Antibody Fv designs against a DUF7296 domain-containing protein

The Fv covers a surface made mostly of loops on the target, a DUF7296 domain-containing protein from Pseudomonadota. This surface includes a cysteine-rich loop with acidic residues, a hydrophobic patch flanked by basic side chains, and a strand running into a short polar, glycine-rich stretch.

Target sequence: MQTSDIAGLRWWHFDQNNSGGYFIDNNTVSHDVFIQARNADEARTKAENIFEPYSEYCTCCGERWCIDPRDDEGSLYPEIYGTPVHQVEKGIFRKSCVLHYHDGLVEKLQYK

Starting design: VH: QVQLQESGPGLVKPSQTLSLTCSFSGFPLSYPELILGWIRQPSGKGLEWLAYIDDDDLKLYNPSLKSRLTISKDTSKNQVSLKITSVTAADTAVYFCARPQKRFLGYWGQGTLVTVSS VL: DIQMTQSTSSLSASVGDRVTITCRASQRGGYYVAWYQQKPGKAVKLLIYYFSRLQSGVPSRFSGSGSGTDYTLTISSLQQEDFATYFCQQSSDETQTFGQGTKLEIK

Predicted starting complex, target first:
């Protein structure tokens, strides 16, 4: 891992709503999407590009993609309530995630 | 239109098993990523979540009641059922079927009262 | 798990008042907080999800916010139809917990 990548990079978590009664689950997006960036504004800008083919607004269901508007700091590693994503168990609301690294690498993880 | 309708026994004797059924329309139970669940409310009291089940038959139970709860589904009838064993007066409540949307309970049934009484 | 406390069980107000109902999480509950309205004989209604987002069809006089472990539901100008019981809820991957409810009554 390069020092510049470690020192400046953090992760922002985007939740997927089941707009239209389903979740989109593929190699680009899933129940949870994590975006590595230098700050929250960069993460949100990357999110707009990543989600553009999957951005769906339903008047009865709302927007598909959501981020906690209070999350300015991000996290040091992709995690859900402090649990690293490699340790997250499959559950009712979470089946898999996709990690978007700053360098363009995309990694799909199935929760156990 | 999404609709949820609870059906229950009305009256159950202590120590018996309480069985509830949620019938629904407007979507099939086989719908991908579908989650359905049960909430209850004792008279004049707050809401208590009981259980969820999804389209993959993954189940989540309220930990304080888990030993007494069984949730199941019948996809051919578009029904979800809940059983509560060894009931007492504390299980007297209105029981709601609900469907999460956006992780939160966007669709609720009207509720069905169950009274546990000797 | 995260427990939600609504320390106020009953609140009196008049039509036109600004009303704030508070809910406290036992630890930082994060993003997955909701508010519900319950009236006798009616289905429970979701008002606010993701602690601050307004559900479709809910009047704009309702709003939600959160700071630290405190979450609030605000009704900016109370209407006659708003007299009801309000519950907060936290959703986690392991459990769902509700506050005890706050009944909003006519003064």
């Amino acid at each position: 891992m390069q020092t510049s990548d470690i020192a400046g990079l953090r992760w922002w978590h985007f939740d997927q709503n089941n707009s239209g009664g389903y979740f989109i689950d593929n190699n680009t997006v899933s129940h949870d999407v994590f975006i590595q960036a230098r700050n929250a504004d960069e993460a949100r800008t990357k999110a707009e590009n990543i989600f553009e083919p999957y951005s769906e607004y339903c008047t009865c269901c709302g927007e598909r993609w959501c981020i906690d508007p209070r999350d300015d700091e991000g996290s040091l590693y992709p995690e859900i309530y402090g649990t690293p994503v490699h340790q997250v168990e499959k559950g009712i609301f979470r089946k898999s995630c996709v990690l978007h690294y700053h360098d363009g690498l995309v990694e799909k993880l199935q929760y156990k | 239109q999404v609709q949820l309708q609870e059906s229950g026994p009305g009256l159950v004797k202590p120590s018996q098993t309480l069985s509830l059924t949620c019938s629904f329309s407007g979507f099939p139970l086989s719908y991908p990523e579908l989650i359905l669940g049960w909430i209850r409310q004792p008279s004049g009291k707050g809401l208590e979540w009981l259980a969820y089940i999804d389209d993959d038959d993954l189940k989540l139970y309220n930990p304080s009641l888990k030993s007494r709860l069984t949730i199941s589904k019948d996809t051919s009838k578009n029904q979800v059922s809940l059983k509560i064993t060894s009931v007492t007066a504390a299980d007297t409540a209105v029981y709601f079927c609900a469907r999460p949307q956006k992780r939160f309970l966007g669709y609720w049934g009207q509720g069905t009262l169950v009274t546990v009484s000797s | 798990d995260i427990q939600m406390t609504q320390s106020t069980s009953s609140l009196s107000a008049s039509v036109g008042d600004r009303v704030t109902i508070t809910c406290r999480a036992s630890q930082r509950g994060g993003y997955y907080v909701a508010w519900y309205q319950q009236k006798p004989g009616k289905a429970v209604k979701l008002l606010i999800y993701y602690f601050s987002r307004l559900q479709s069809g809910v009047p704009s006089r309702f709003s939600g916010s959160g700071s630290g472990t405190d979450y609030t539901l605000t009704i900016s100008s109370l209407q006659q139809e708003d007299f009801a019981t309000y519950f907060c809820q936290q959703s986690s991957d392991e459990t769902q917990t509700f506050g005890q409810g706050t009944k909003l009554e006519i003064k």

Every structure here is predicted and every binding outcome is inferred from those predictions, with nothing measured. HC and LC mark the binder's heavy and light chains, and residues without a chain label are the target's. Numbering is sequential along each chain. Each design is built on the working design, the best so far, and its substitutions are carried forward only if predicted binding improves.

1. HC E33L and HC L58Q replace a glutamate that rests against Phe23 and pairs with Lys95, and a leucine that grazes Lys90, Gly91 and Ile92. The result is likely a poorer binder than the working design. HC Leu33 keeps only Phe23, HC Gln58 contacts Ile92 and hydrogen-bonds to Lys95, and HC Asp56 loses its salt bridge to Lys95. A polar amide may be ill suited beside Ile92, although either substitution could be responsible.

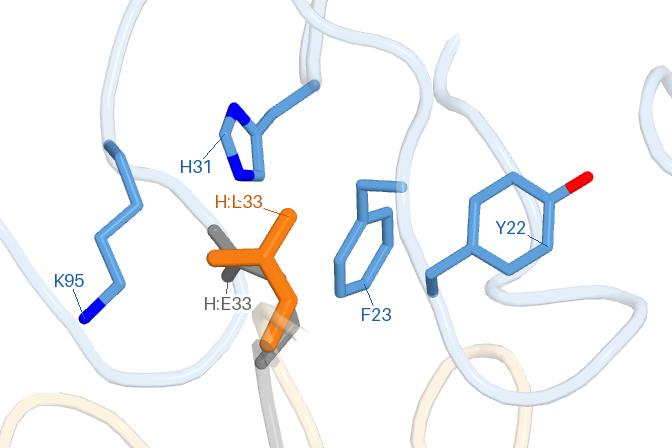
HC E33L, with the old side chain in gray, the new one in orange, and target Tyr22, Phe23, His31 and Lys95 in blue. Only one of the repeated predictions is pictured each time, with dashes for its possible hydrogen bonds; the discussion ignores those that don't recur across predictions.

2. HC Y52R and HC K102R change a tyrosine lying against Phe93 and a lysine that contacts Asn17 and Cys61, hydrogen-bonding to the latter's backbone. The variant is predicted to bind the target far worse. It cannot be placed reliably on the target, so its contacts are unknown. A charge beside hydrophobic Phe93, or a bulkier head group near Cys61, may be hard to accommodate.

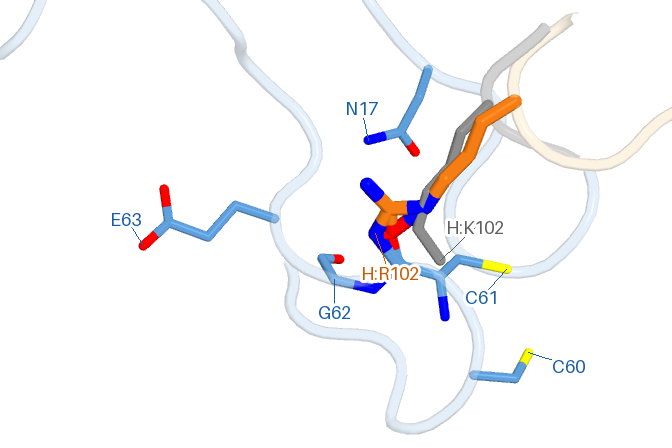
HC K102R with target Asn17, Cys60, Cys61 and Glu63.

3. HC D54E lengthens an aspartate that contacts Ile92 and pairs with Lys95. LC Y32F alters a tyrosine that hydrogen-bonds to Asp15 and Arg94 and lies against Asp15 and Tyr81. Given both, the variant is expected to roughly equal the working design in binding. HC Glu54 keeps the same partners, while LC Phe32 keeps the ring contacts without the hydrogen bonds, suggesting that the hydroxyl is dispensable here.

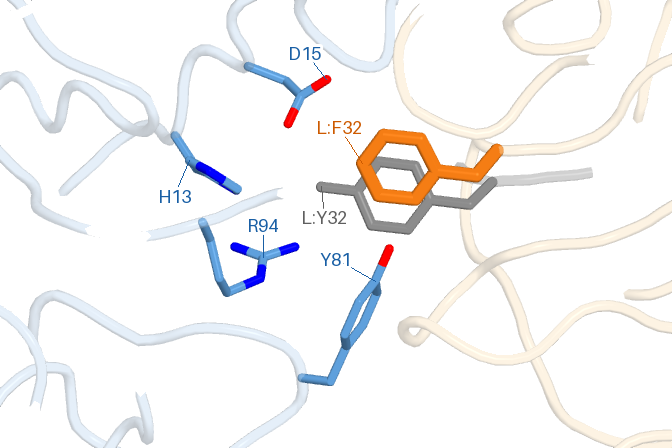
LC Y32F with target His13, Asp15, Tyr81 and Arg94.

4. HC D56L replaces an aspartate paired with Lys95, and LC Y32G replaces the tyrosine that meets Asp15, Tyr81 and Arg94. Together they likely make a poorer binder than the working design. No dependable binding geometry emerges. Loss of the ring, added loop flexibility from glycine and loss of a negative charge near Lys95 are all plausible causes.

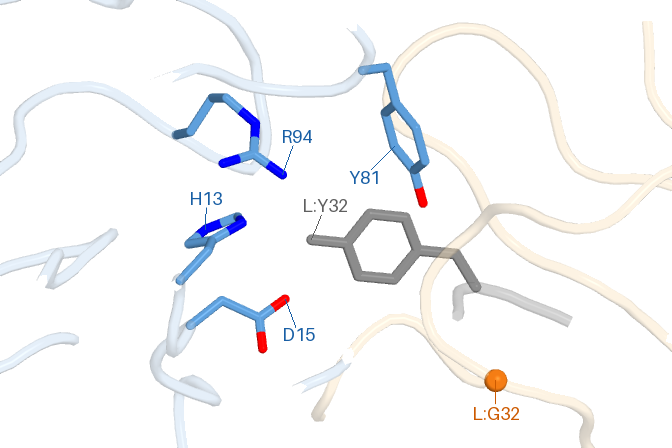
LC Y32G with target Asp15, Tyr81 and Arg94.

5. LC Y31E changes a tyrosine that lies along Cys66 through Pro69 and hydrogen-bonds to the Ile67 backbone. The variant is predicted to bind worse. LC Glu31 touches Asp68 and brings its charge close to both Asp68 and Asp15, so repulsion is the likely cause. The hydrogen bond from LC Tyr32 to Arg94 and the salt bridge from LC Arg53 to Glu63 also disappear.

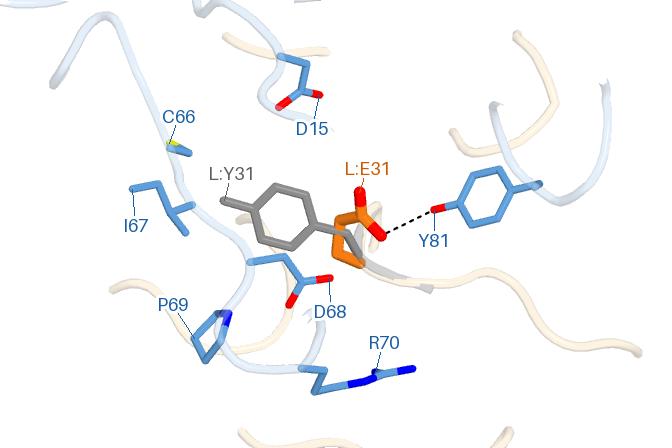
LC Y31E with target Asp15 and the segment from Cys66 to Arg70.

6. HC E33Y puts tyrosine in place of the glutamate that contacts Phe23 and pairs with Lys95. With this substitution, binding is expected to roughly match the working design. HC Tyr33 still rests against Phe23, but Lys95 loses its salt bridges to this position and to HC Asp56. Design 1 loses the same bridges, so their loss alone probably does not explain that result.

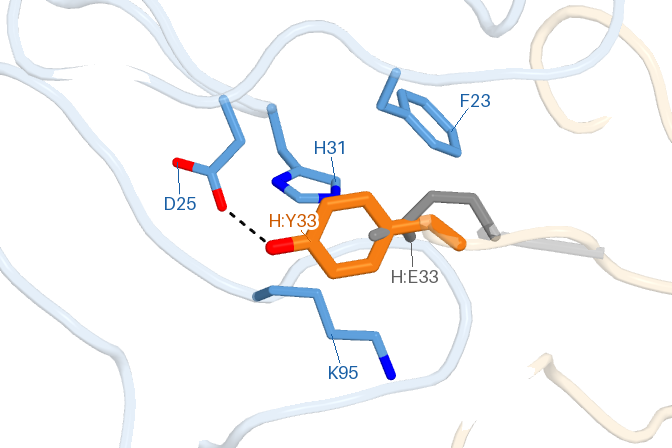
HC E33Y with target Phe23, Asp25, His31 and Lys95.

7. HC Y31S shortens a tyrosine that covers Gly21 and hydrogen-bonds to the Gly20 backbone. This binder is likely on par with the working design. HC Ser31 only brushes Gly21, and LC Tyr31 loses contact with Cys66 and Ile67. A ring over these target glycines appears to add little.

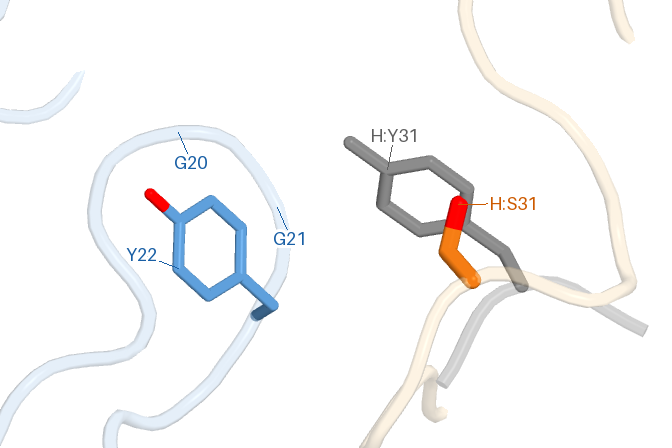
HC Y31S with target Gly20, Gly21 and Tyr22.

8. LC S52Y enlarges a serine that has no consistent contact with the target. The variant is predicted to bind about as well as the working design. LC Tyr52 reaches Pro69, while LC Tyr31 loses Cys66. The gain and loss may offset each other, or both may be minor.

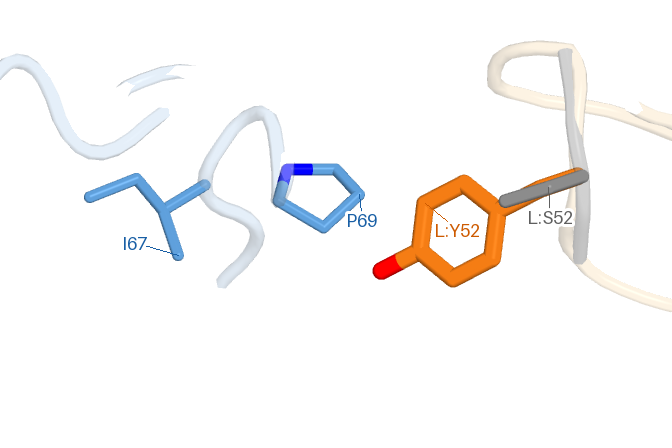
LC S52Y with target Ile67 and Pro69.

9. LC Y32F removes the hydroxyl bonded to Asp15 and Arg94, and LC Y50E replaces a tyrosine that hydrogen-bonds to Asn17 and sits against Cys66. Given this pair, the variant is expected to fall far short of the working design in binding. Its position on the target is uncertain. Since LC Y32F is tolerated in design 3, suspicion falls on LC Y50E, which trades a ring for a negative charge near an acidic loop, but it is not tested alone.

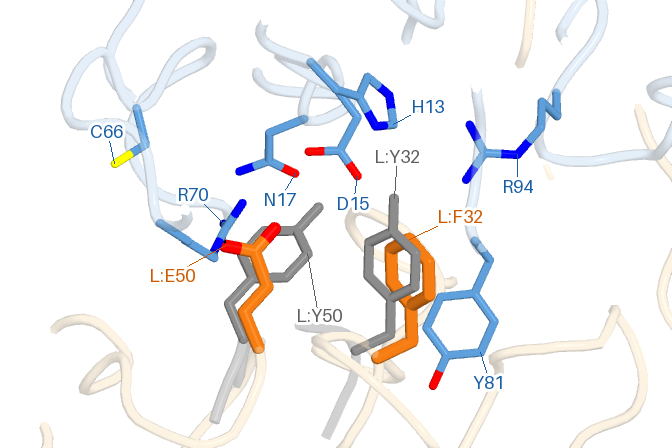
LC Y32F and LC Y50E with target Asp15, Asn17, Cys66, Tyr81 and Arg94.

10. LC F51W enlarges a ring resting on Pro69 and Arg70, and LC S91N changes a serine in faint contact with Tyr81 and Phe93. The result is likely a poorer binder than the working design. LC Trp51 keeps its partners and LC Asn91 skims Phe93. LC Glu94 gains hydrogen bonds to the target backbone, but LC Tyr31 loses Ile67, and LC Tyr32 loses Tyr81 and Arg94. Either larger side chain may be displacing these tyrosines.

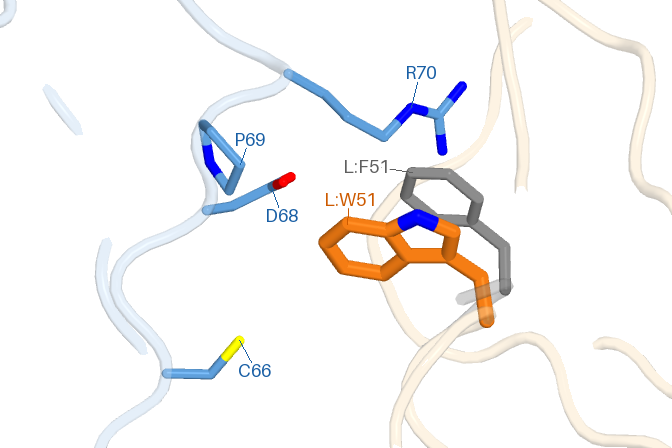
LC F51W with target Cys66, Asp68, Pro69 and Arg70.

11. HC I53L and LC S91Y alter an isoleucine that grazes Ile92 and the serine at the edge of Tyr81 and Phe93. The variant is predicted to bind worse. The modelled complex is too uncertain to show contacts. Designs 10 and 11 both enlarge LC Ser91, which hints at limited room there, although each includes another substitution.

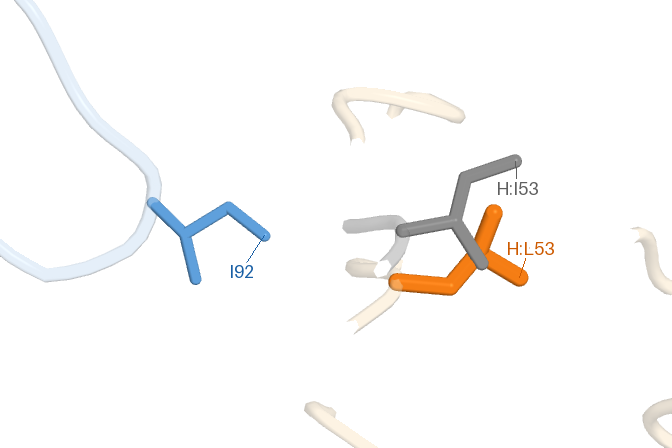
HC I53L with target Ile92.

12. LC Y31I replaces the tyrosine that spans Cys66 through Pro69 and bonds to the Ile67 backbone. Given isoleucine here, the variant is expected to roughly equal the working design in binding. LC Ile31 contacts only Asp68, and HC Asp55 gains a salt bridge to Lys95. The penalty in design 5 therefore probably owes more to the added charge than to the missing ring.

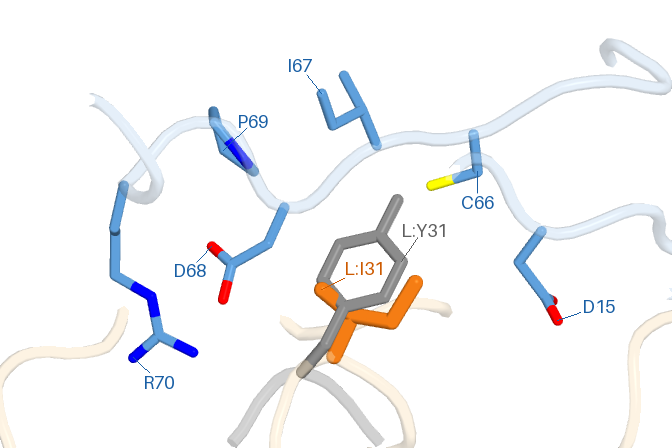
LC Y31I with target Cys66, Ile67, Asp68 and Pro69.

13. HC Y31T changes the tyrosine over Gly20 and Gly21, and HC D56E lengthens an aspartate paired with Lys95. This binder is likely on par with the working design. HC Thr31 makes only light contact with Gly21, while HC Glu56 pairs with both Lys90 and Lys95. Salt bridges to flexible lysines compete with water, which may be why the added one brings no evident benefit.

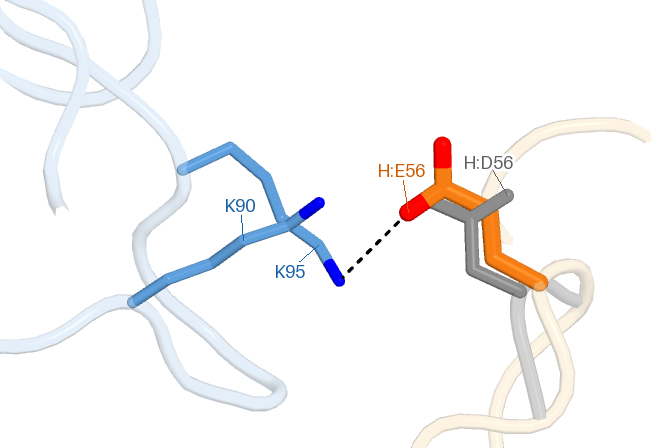
HC D56E with target Lys90 and Lys95.

14. HC R103H replaces an arginine that lies against Phe93 with its positive charge near Arg94. The variant is predicted to bind better and becomes the working design. HC His103 contacts Asp15 and hydrogen-bonds to it. Along the same loop, HC Pro100 gains Phe93, HC Gln101 gains Asn17, and HC Lys102 moves from Asn17 and Cys61 to Asp15. The smaller, mostly neutral histidine probably relieves repulsion and lets the loop settle differently.

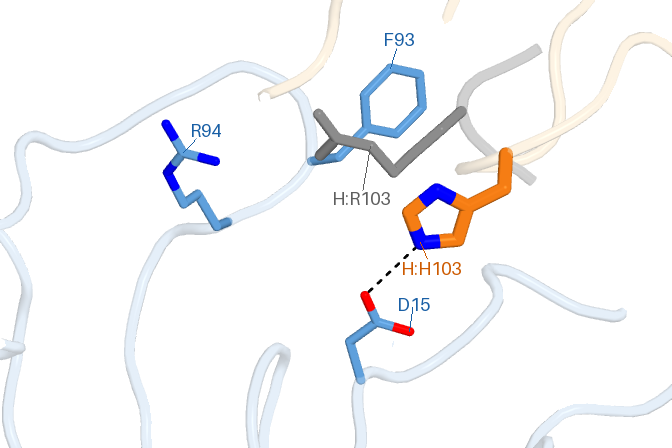
HC R103H with target Asp15, Phe93 and Arg94.

15. HC L60D changes a leucine that just reaches Ile92, and HC L105T changes one with no lasting target contact. Given both, the variant is expected to surpass the working design in binding, and both are kept. HC Asp60 sits against Ile92, while HC Thr105 stays off the target. LC Tyr32 gains Cys66 and LC Gln55 hydrogen-bonds to the Cys60 backbone, as LC Glu94 loses Gly91 and Ile92. Aspartate is no obvious partner for isoleucine, so the benefit may be an indirect effect of either substitution.

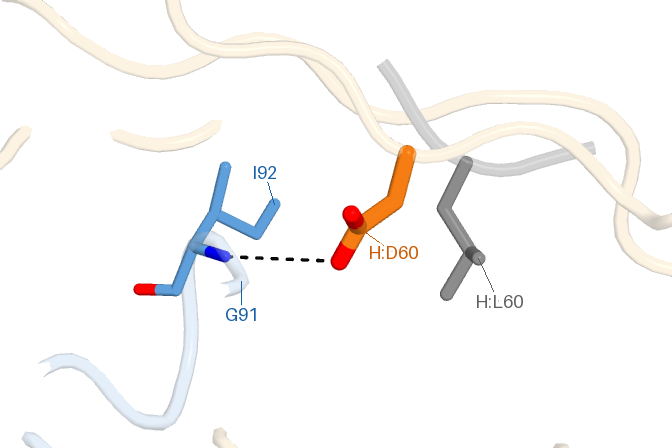
HC L60D with target Gly91 and Ile92.

16. HC G106P and LC G29S replace glycines that make no consistent target contact. The result is likely a better binder and becomes the working design. HC Pro106 brushes Cys60, LC Ser29 finds no steady partner, and LC Tyr32 loses Cys66. These contacts do not explain the gain. Replacing glycine restricts the backbone, so either loop may be held closer to its bound shape.

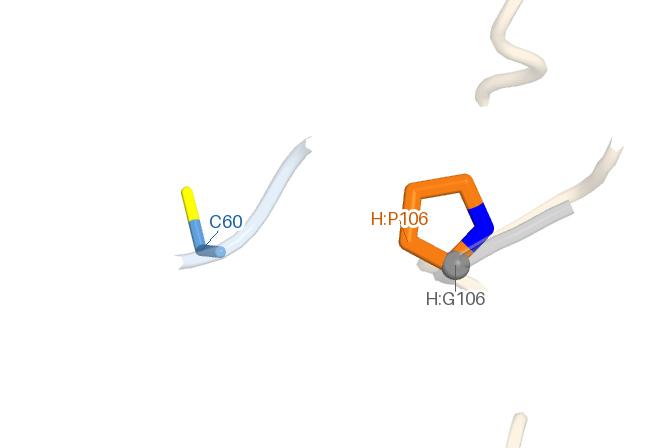
HC G106P with target Cys60.

17. HC P32M changes a proline that skims Gly21 and Tyr22, and LC D93N changes an aspartate now in faint contact with Tyr81. The variant is predicted to bind about as well as the working design and is not kept. HC Met32 grazes Tyr22, LC Asn93 settles against Tyr81, and HC Gln101 gains hydrogen bonds to Asn17 and the Cys61 backbone. These additions seem to have little net value.

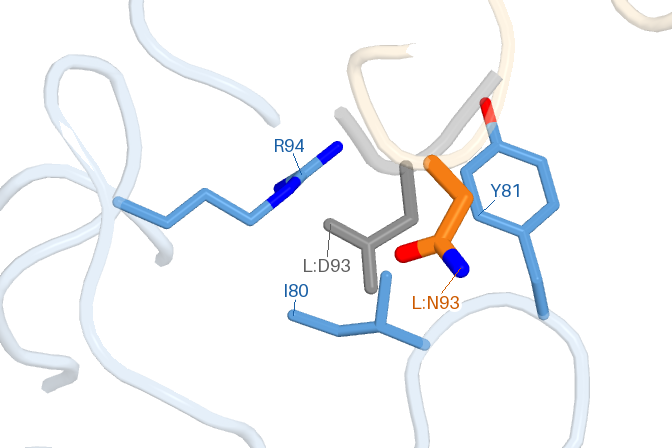
LC D93N with target Ile80, Tyr81 and Arg94.

The best overall is design 16, which carries HC L60D, HC R103H, HC L105T, HC G106P and LC G29S. It is predicted to bind far better than the starting design, and its interface is modelled with confidence.

Final design: VH: QVQLQESGPGLVKPSQTLSLTCSFSGFPLSYPELILGWIRQPSGKGLEWLAYIDDDDLKDYNPSLKSRLTISKDTSKNQVSLKITSVTAADTAVYFCARPQKHFTPYWGQGTLVTVSS VL: DIQMTQSTSSLSASVGDRVTITCRASQRSGYYVAWYQQKPGKAVKLLIYYFSRLQSGVPSRFSGSGSGTDYTLTISSLQQEDFATYFCQQSSDETQTFGQGTKLEIK

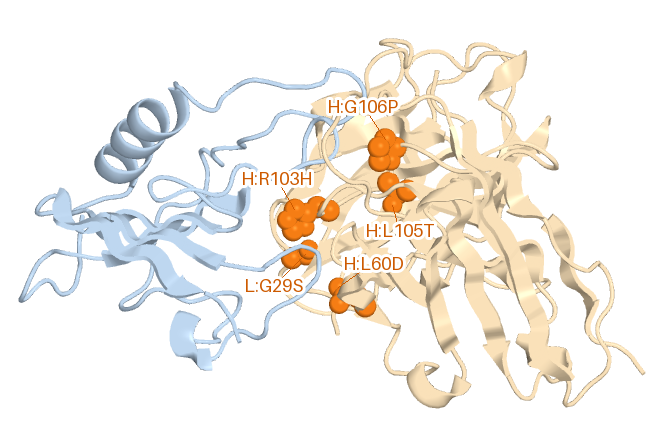
The final complex, with the target in pale blue, the binder in pale orange and the side chains that differ from the start as orange spheres.

The predictions favor a binder that engages Asp15 and covers the loops on either side. Around Asp15, they favor histidine over arginine at HC 103 and are consistent with keeping an aromatic ring at LC 32. In the final model, HC Lys102 pairs with Asp15 and Asp32, which may offset its own closeness to Arg94. Nonpolar HC Ile35, HC Leu58 and HC Pro100 cover the patch formed by Ile92 and Phe93, while acidic side chains at HC 54 and HC 56 meet Lys95. The cysteine-rich loop takes aromatic rings from HC Phe104, HC Tyr107, LC Tyr49 and LC Tyr50, with LC Arg53 pairing with Glu63. LC 31 accepts tyrosine or isoleucine, and HC 31 tolerates small polar residues.

The predictions also favor keeping HC Asp60 with HC Thr105, and HC Pro106 with LC Ser29, since each benefit is seen only for the pair. They argue against a negative charge at LC 31. With less certainty, because the evidence comes from paired substitutions, they also argue against glutamate at LC 50, glycine at LC 32, larger side chains at LC 91, and arginines introduced together at HC 52 and HC 102.